Side-chain preferences of a minibinder for a Bacillus DUF3168 protein

The surface covered by the binder was a stretch of β-sheet and its adjoining loops on a DUF3168 domain-containing protein from Bacillus. It mixed hydrophobic side chains with polar ones, many of them acidic. All structures and binding outcomes described here were computed, and none was measured in an assay.

Target sequence: MNFEAKNDLTKALTSDEKLKSLVIGGFHNRYANDVTKYPRVIITEIQNKDDGFFDNKANGSILRFQISIFCNTQTVQNETKIAKQVDNVMKNLDYTCYDSQDLFEEENEIYHKALRYSKVFLI

Starting 80-residue binder: MDEKVDATLSYPNKDGKLRTVKATFNLESDGRLRVNIIFYKDNLEIDIDDEVYDAKPDSGVLDLKDGDRTIRAEYRKRKR

Predicted starting complex, target first:
């Protein structure tokens, strides 16, 4: 398992000047309360496990993260811009985007773009 | 790029209030639906990671498993 990756990507995302200016509600680990401003970003560690691929040597780890961009109707115009910059930061950290989904919460009219990234870490 | 299927999920949040979320599922080449919905909010959690369900050709209803609970999803495959 790798216990440093979440801190490293969180620092990269939160220190990016373009994301800081766009993501008014900030970046949150797994959860943000109802009073958090939009746009907001939620970082979720989906998987962190040992992954053995070898040349008869030490194992690695596979990590998966979801980066969730939440916008309300007043801020959804910035959703794609935020998503593109998240992708730029994550690519620079050698993550691969393997899935994305758009969700919409009807009662609250909240737009949610979920971006899913994976990376294999070697020992 | 994977083909998407439109879905509407209905489930009670932590307060017991019924909530509705529009989402998408991935359509497999054999017609099955791959569901990846990981979604955490203040009063709401869904954690369905890479589950595959049998599906009817055009539209239908699924009972999605999310831990100990079931989430009802109405889906409609996109017309071409």

In the starting model, the binder's second strand paired with the backbone of target F104 and E106, while its third strand lay across the target's sheet. Each step was compared with the baseline, the best design up to that point.

The first step, L18R+V21I, altered the second strand, where L18 grazed target E107 and V21 rested on L103 and E105. The substitutions were predicted to be neutral for affinity and were dropped. R18 still only grazed E107, and I21 packed against L103 alone.

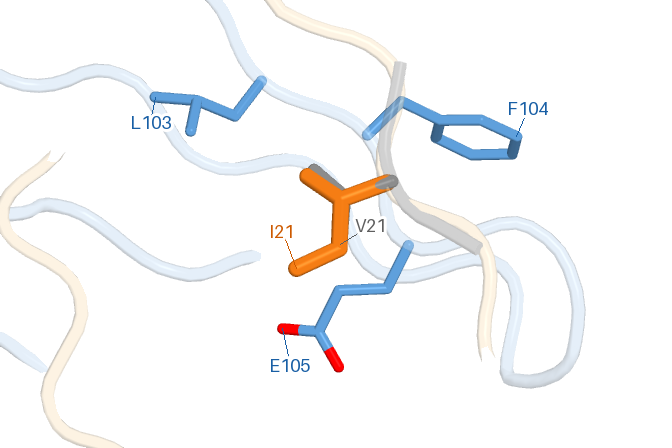
Binder V21I beside target L103, F104 and E105, with the old side chain gray, the new one orange and target residues blue. Throughout, dashed lines are the polar contacts of just the one model drawn; the discussion ignores those that don't recur across predictions.

K4A+K22R replaced a first-strand lysine that bonded to target D99 and S100, and a second-strand lysine that lay on F104 and formed a salt bridge with E106. The mutant was expected to bind much as the baseline did, and was not kept. A4 lost the lysine's contacts, whereas R22 preserved those of K22.

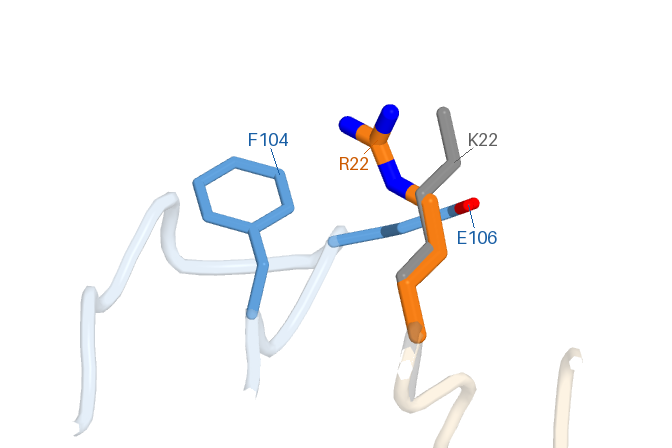
Binder K22R with target F104 and E106.

A23R+D42I changed a second-strand alanine seated on target L103 and a loop aspartate beside N33 and D34. The pair was flagged as probably far looser than the baseline. No reliable binding geometry emerged. Arginine may have been too bulky for the alanine's place, but the two effects could not be separated.

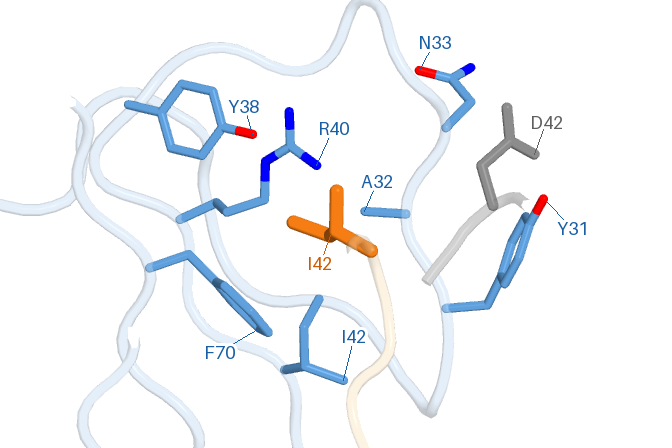
Binder D42I, laid onto the earlier design's pose, near target Y31, N33, Y38 and F70.

N13D+K22R combined a change at a first-strand position lacking steady target contact with another replacement of the lysine on target F104 and E106. The substitutions enhanced predicted affinity, and this design became the baseline. D13 made no steady contact and R22 had the same partners as lysine, so the contacts did not explain the gain.

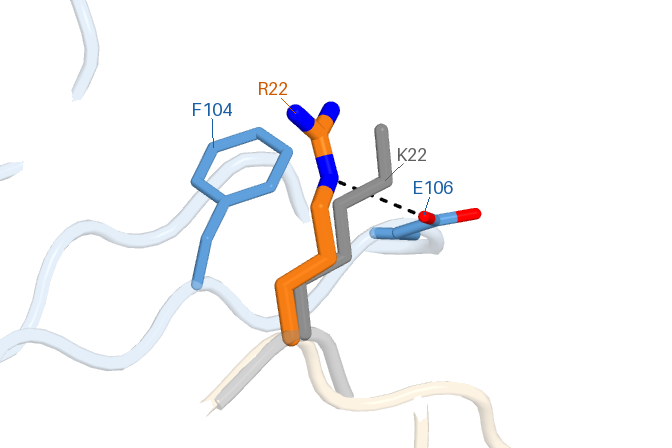
Binder K22R beside target F104 and E106.

T20E+R22K restored that lysine and replaced a second-strand threonine that lay against target E106 and hydrogen-bonded to E107. The mutant was expected to bind far less avidly than the baseline. E20 lost the bonds to E107 and K22 no longer packed against F104, although binder K17 and R19 gained salt bridges to E107. A carboxylate beside the target's glutamates was plausibly an added cost.

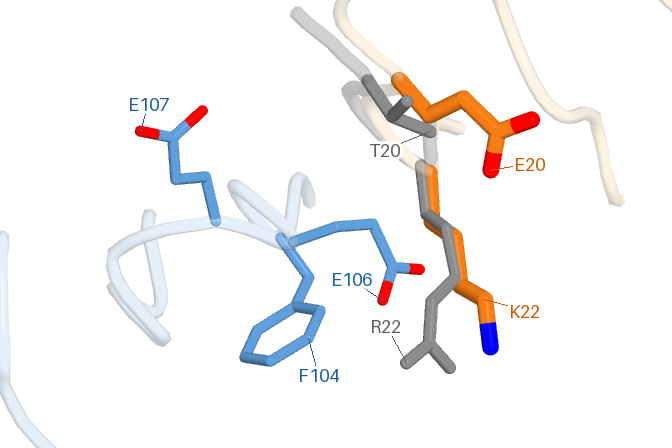
Binder R22K and T20E with target F104, E106 and E107.

K4R+T20K altered the same threonine and the lysine paired with target D99. The design was judged probably looser than the baseline. R4 kept the lysine's interactions, while K20 lost the hydrogen bonds to E107. Positive charge at position 20 did not appear sufficient to suit this acidic loop.

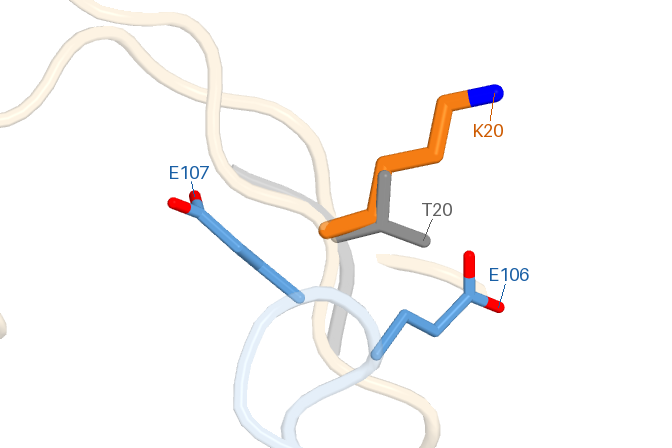
Binder T20K with target E106 and E107.

T20I+N36H changed the threonine again, along with a third-strand asparagine whose backbone bonded to target R116. The substitutions were neutral for computed affinity, and the baseline stood. I20 lost the bonds to E107, but H36 packed against R116 and added a backbone bond to Q101, and binder K17 and R19 formed salt bridges. These gains may have offset the loss.

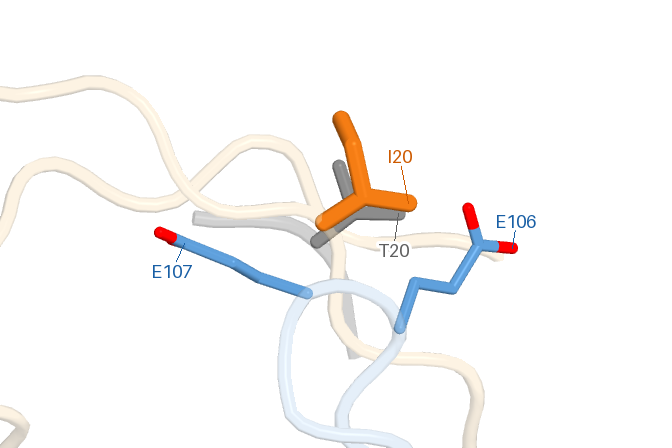
Binder T20I with target E106 and E107.

I38K+K41R lay in the third strand, where I38 touched target I46, and K41 rested on F70 and paired with E105. The mutant was expected to bind less avidly. Both new residues retained those contacts and R41 also reached Y38 and I110, but binder D49 lost its salt bridge to target R64. A charge at position 38 may have been poorly suited to the hydrophobic I46.

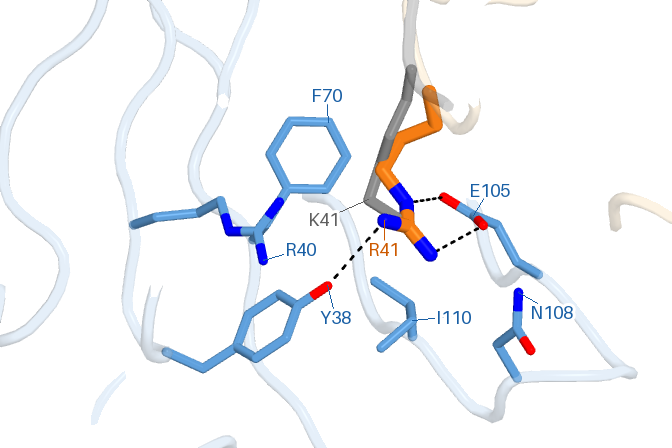
Binder K41R among target Y38, R40, F70, E105 and I110.

R22T+I38L replaced the arginine on target F104 and E106 and the isoleucine on I46. The pair was flagged as probably much looser than the baseline. T22 kept its backbone pairing but lost the salt bridge and the packing against F104, perhaps because it was too short. L38 shifted to T44 and Q66, and binder F39 left target F70 and H112.

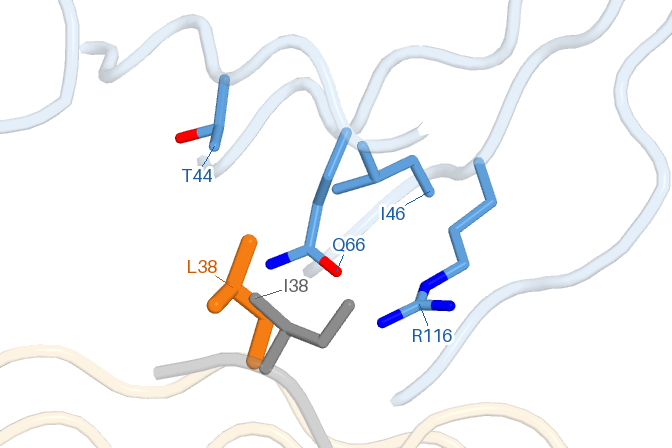
Binder I38L with target T44, I46, Q66 and R116.

T24W+F39L changed a second-strand threonine whose backbone bonded to target Q101, and a third-strand phenylalanine lying against F70, E105 and H112. Predicted affinity was about the same, and neither change was kept. W24 packed against Q101 and D102, L39 retained only F70, and binder K4 lost its bonds. Packing gained at one site may have balanced losses elsewhere.

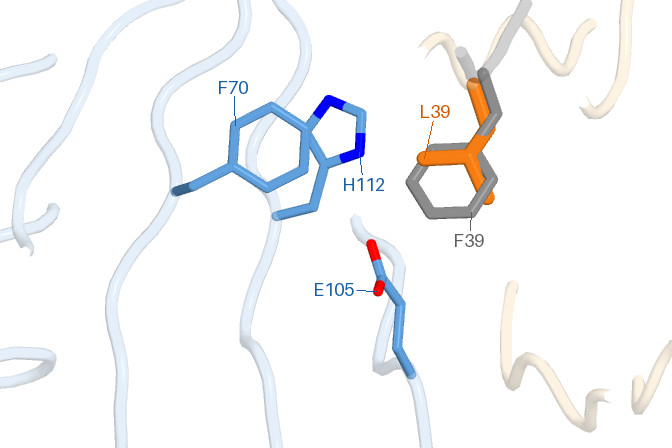
Binder F39L with target F70, E105 and H112.

T24R+D42K altered that threonine and the loop aspartate touching target D34. The mutant was expected to bind less avidly than the baseline. R24 made only the existing backbone bond, and K42 had no steady contact, so reversing the charge beside D34 produced no salt bridge there.

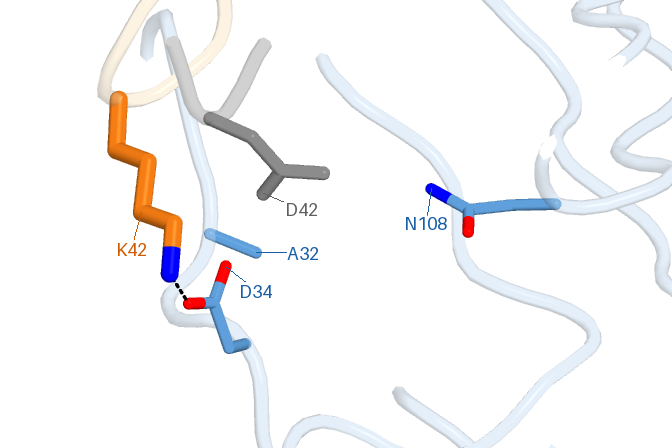
Binder D42K with target A32, D34 and N108.

T20I+D42E revisited the threonine bonded to target E107 and the aspartate beside D34. This design was probably looser than the baseline, by prediction. I20 again lost the E107 bonds, while E42 reached N33 and the backbone of D34 but remained near its negative charge. Either the glutamate was unfavorable or I20 needed the compensation H36 may have supplied earlier.

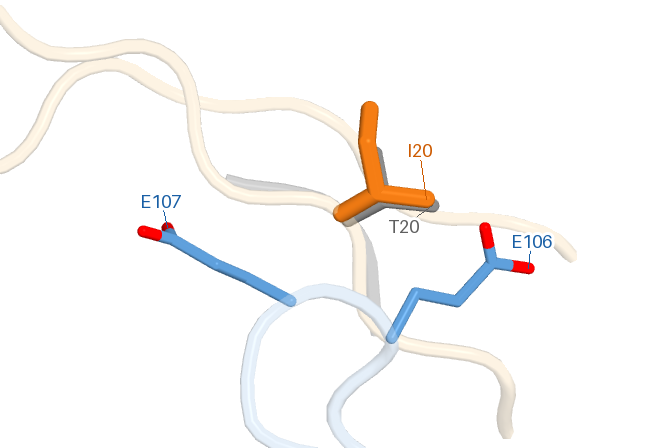
Binder T20I beside target E106 and E107.

R22K+K41F replaced the binder residues that formed salt bridges with target E106 and E105, respectively. The substitutions reduced predicted affinity. K22 kept its bridge but stopped packing against E106, and F41 lay against Y38, F70 and I110 without engaging E105. The aromatic packing apparently did not repay these losses.

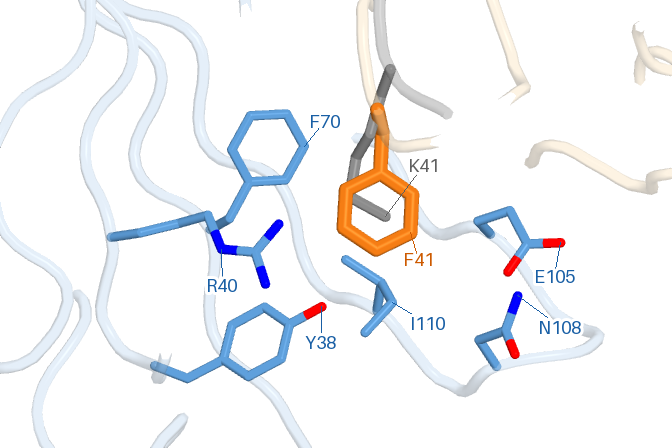
Binder K41F among target Y38, F70, E105 and I110.

I37E+I38M changed third-strand neighbors, the first brushing target Q101, L103 and R116 and the second resting on I46. The mutant was expected to bind far less avidly, and it could not be placed on the target with confidence. Burying a carboxylate near L103 was one possible cause, though methionine may have contributed.

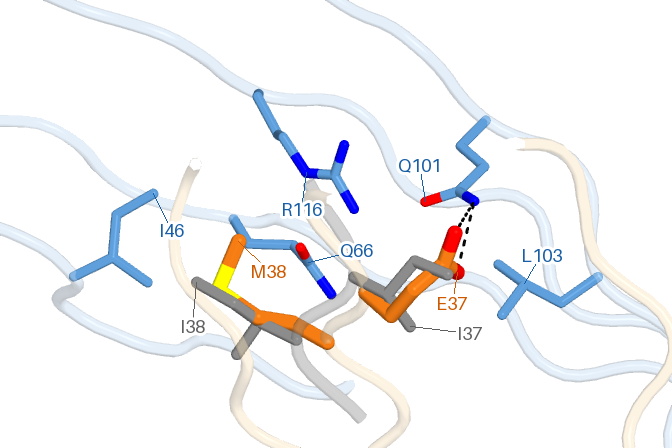
Binder I38M and I37E with target I46, Q66, Q101, L103 and R116.

R19Q+I38L replaced a second-strand arginine that only skimmed target E107 and N108, together with the isoleucine on I46. The pair was flagged as probably tighter and became the baseline. Q19 hydrogen-bonded to E107, L38 settled against T44 and Q66, and binder T24 extended the backbone pairing to target D102, although binder K4 and T20 lost some contacts. That extension had also appeared with R22T+I38L, suggesting that leucine encouraged it and that the earlier loss owed more to R22T.

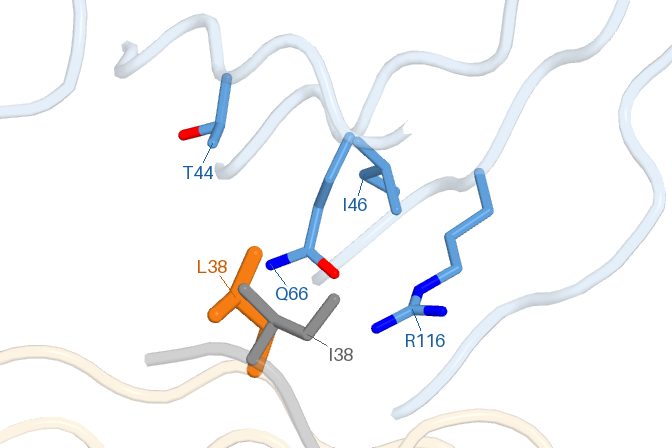
Binder I38L beside target T44, I46, Q66 and R116.

D2E+V35I changed a loop aspartate close to target D99 and a third-strand valine without steady target contact. The substitutions reduced computed affinity. E2 remained near the like charge, I35 stayed off the target, and binder K4 regained its salt bridge to D99, so the contacts offered no clear explanation.

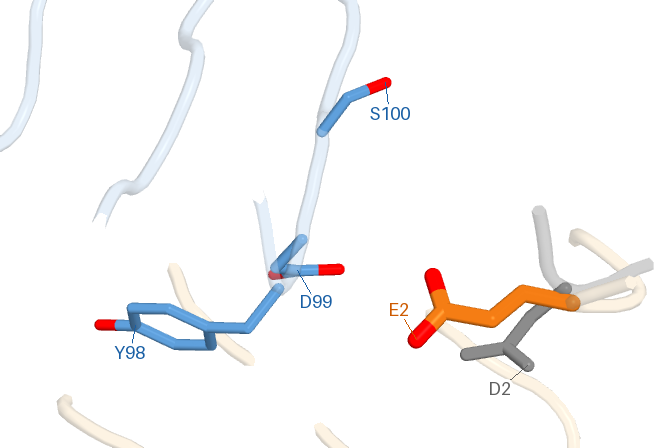
Binder D2E with target Y98, D99 and S100.

V35I+D63I involved third- and fifth-strand residues, neither in steady contact with the target. The mutant was expected to bind far less avidly than the baseline. Neither isoleucine engaged the target, yet binder T24 and N26 lost hydrogen bonds to Q101, which suggested an indirect effect through the binder's fold.

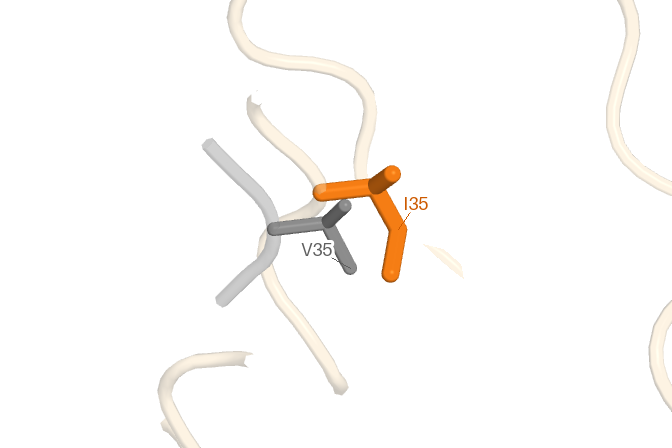
Binder V35I, with no target residue near enough to be drawn.

The best design carried N13D+R19Q+K22R+I38L. Its interface was modelled with confidence, and it was predicted to bind far better than the starting design.

Final sequence: MDEKVDATLSYPDKDGKLQTVRATFNLESDGRLRVNILFYKDNLEIDIDDEVYDAKPDSGVLDLKDGDRTIRAEYRKRKR

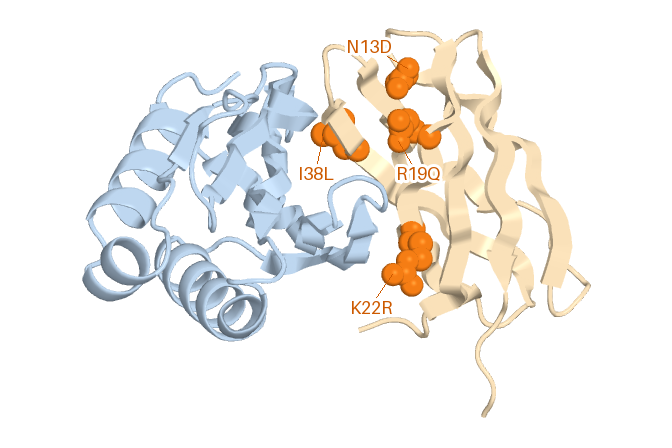
The final complex, with the target pale blue, the binder pale orange and side chains that differ from the start as orange spheres.

Overall, the predictions favored a binder whose second strand paired with the target backbone at D102 and F104, with compact V21 and A23 resting on target L103. Binder position 22 suited a long cationic side chain able to cover target F104 and pair with E106, and every step that removed the arginine fared worse, though each included another change. Near target E107, the favored combination was neutral and polar, with glutamine at binder position 19 and threonine at 20. In the third strand, it was leucine at 38 against target T44 and Q66, a hydrophobic residue at 39, and lysine at 41 to meet target E105. Binder D49 supplied an acidic partner for target R64 and R116.

The predictions disfavored designs with a charge at binder position 20, 37 or 38, a short side chain at 22, arginine at 23, or a replacement for K41 or D42. Changes away from the interface were not necessarily harmless either, as both designs containing V35I showed. Because the changes came in pairs, these preferences were firmer for the combinations than for any single residue.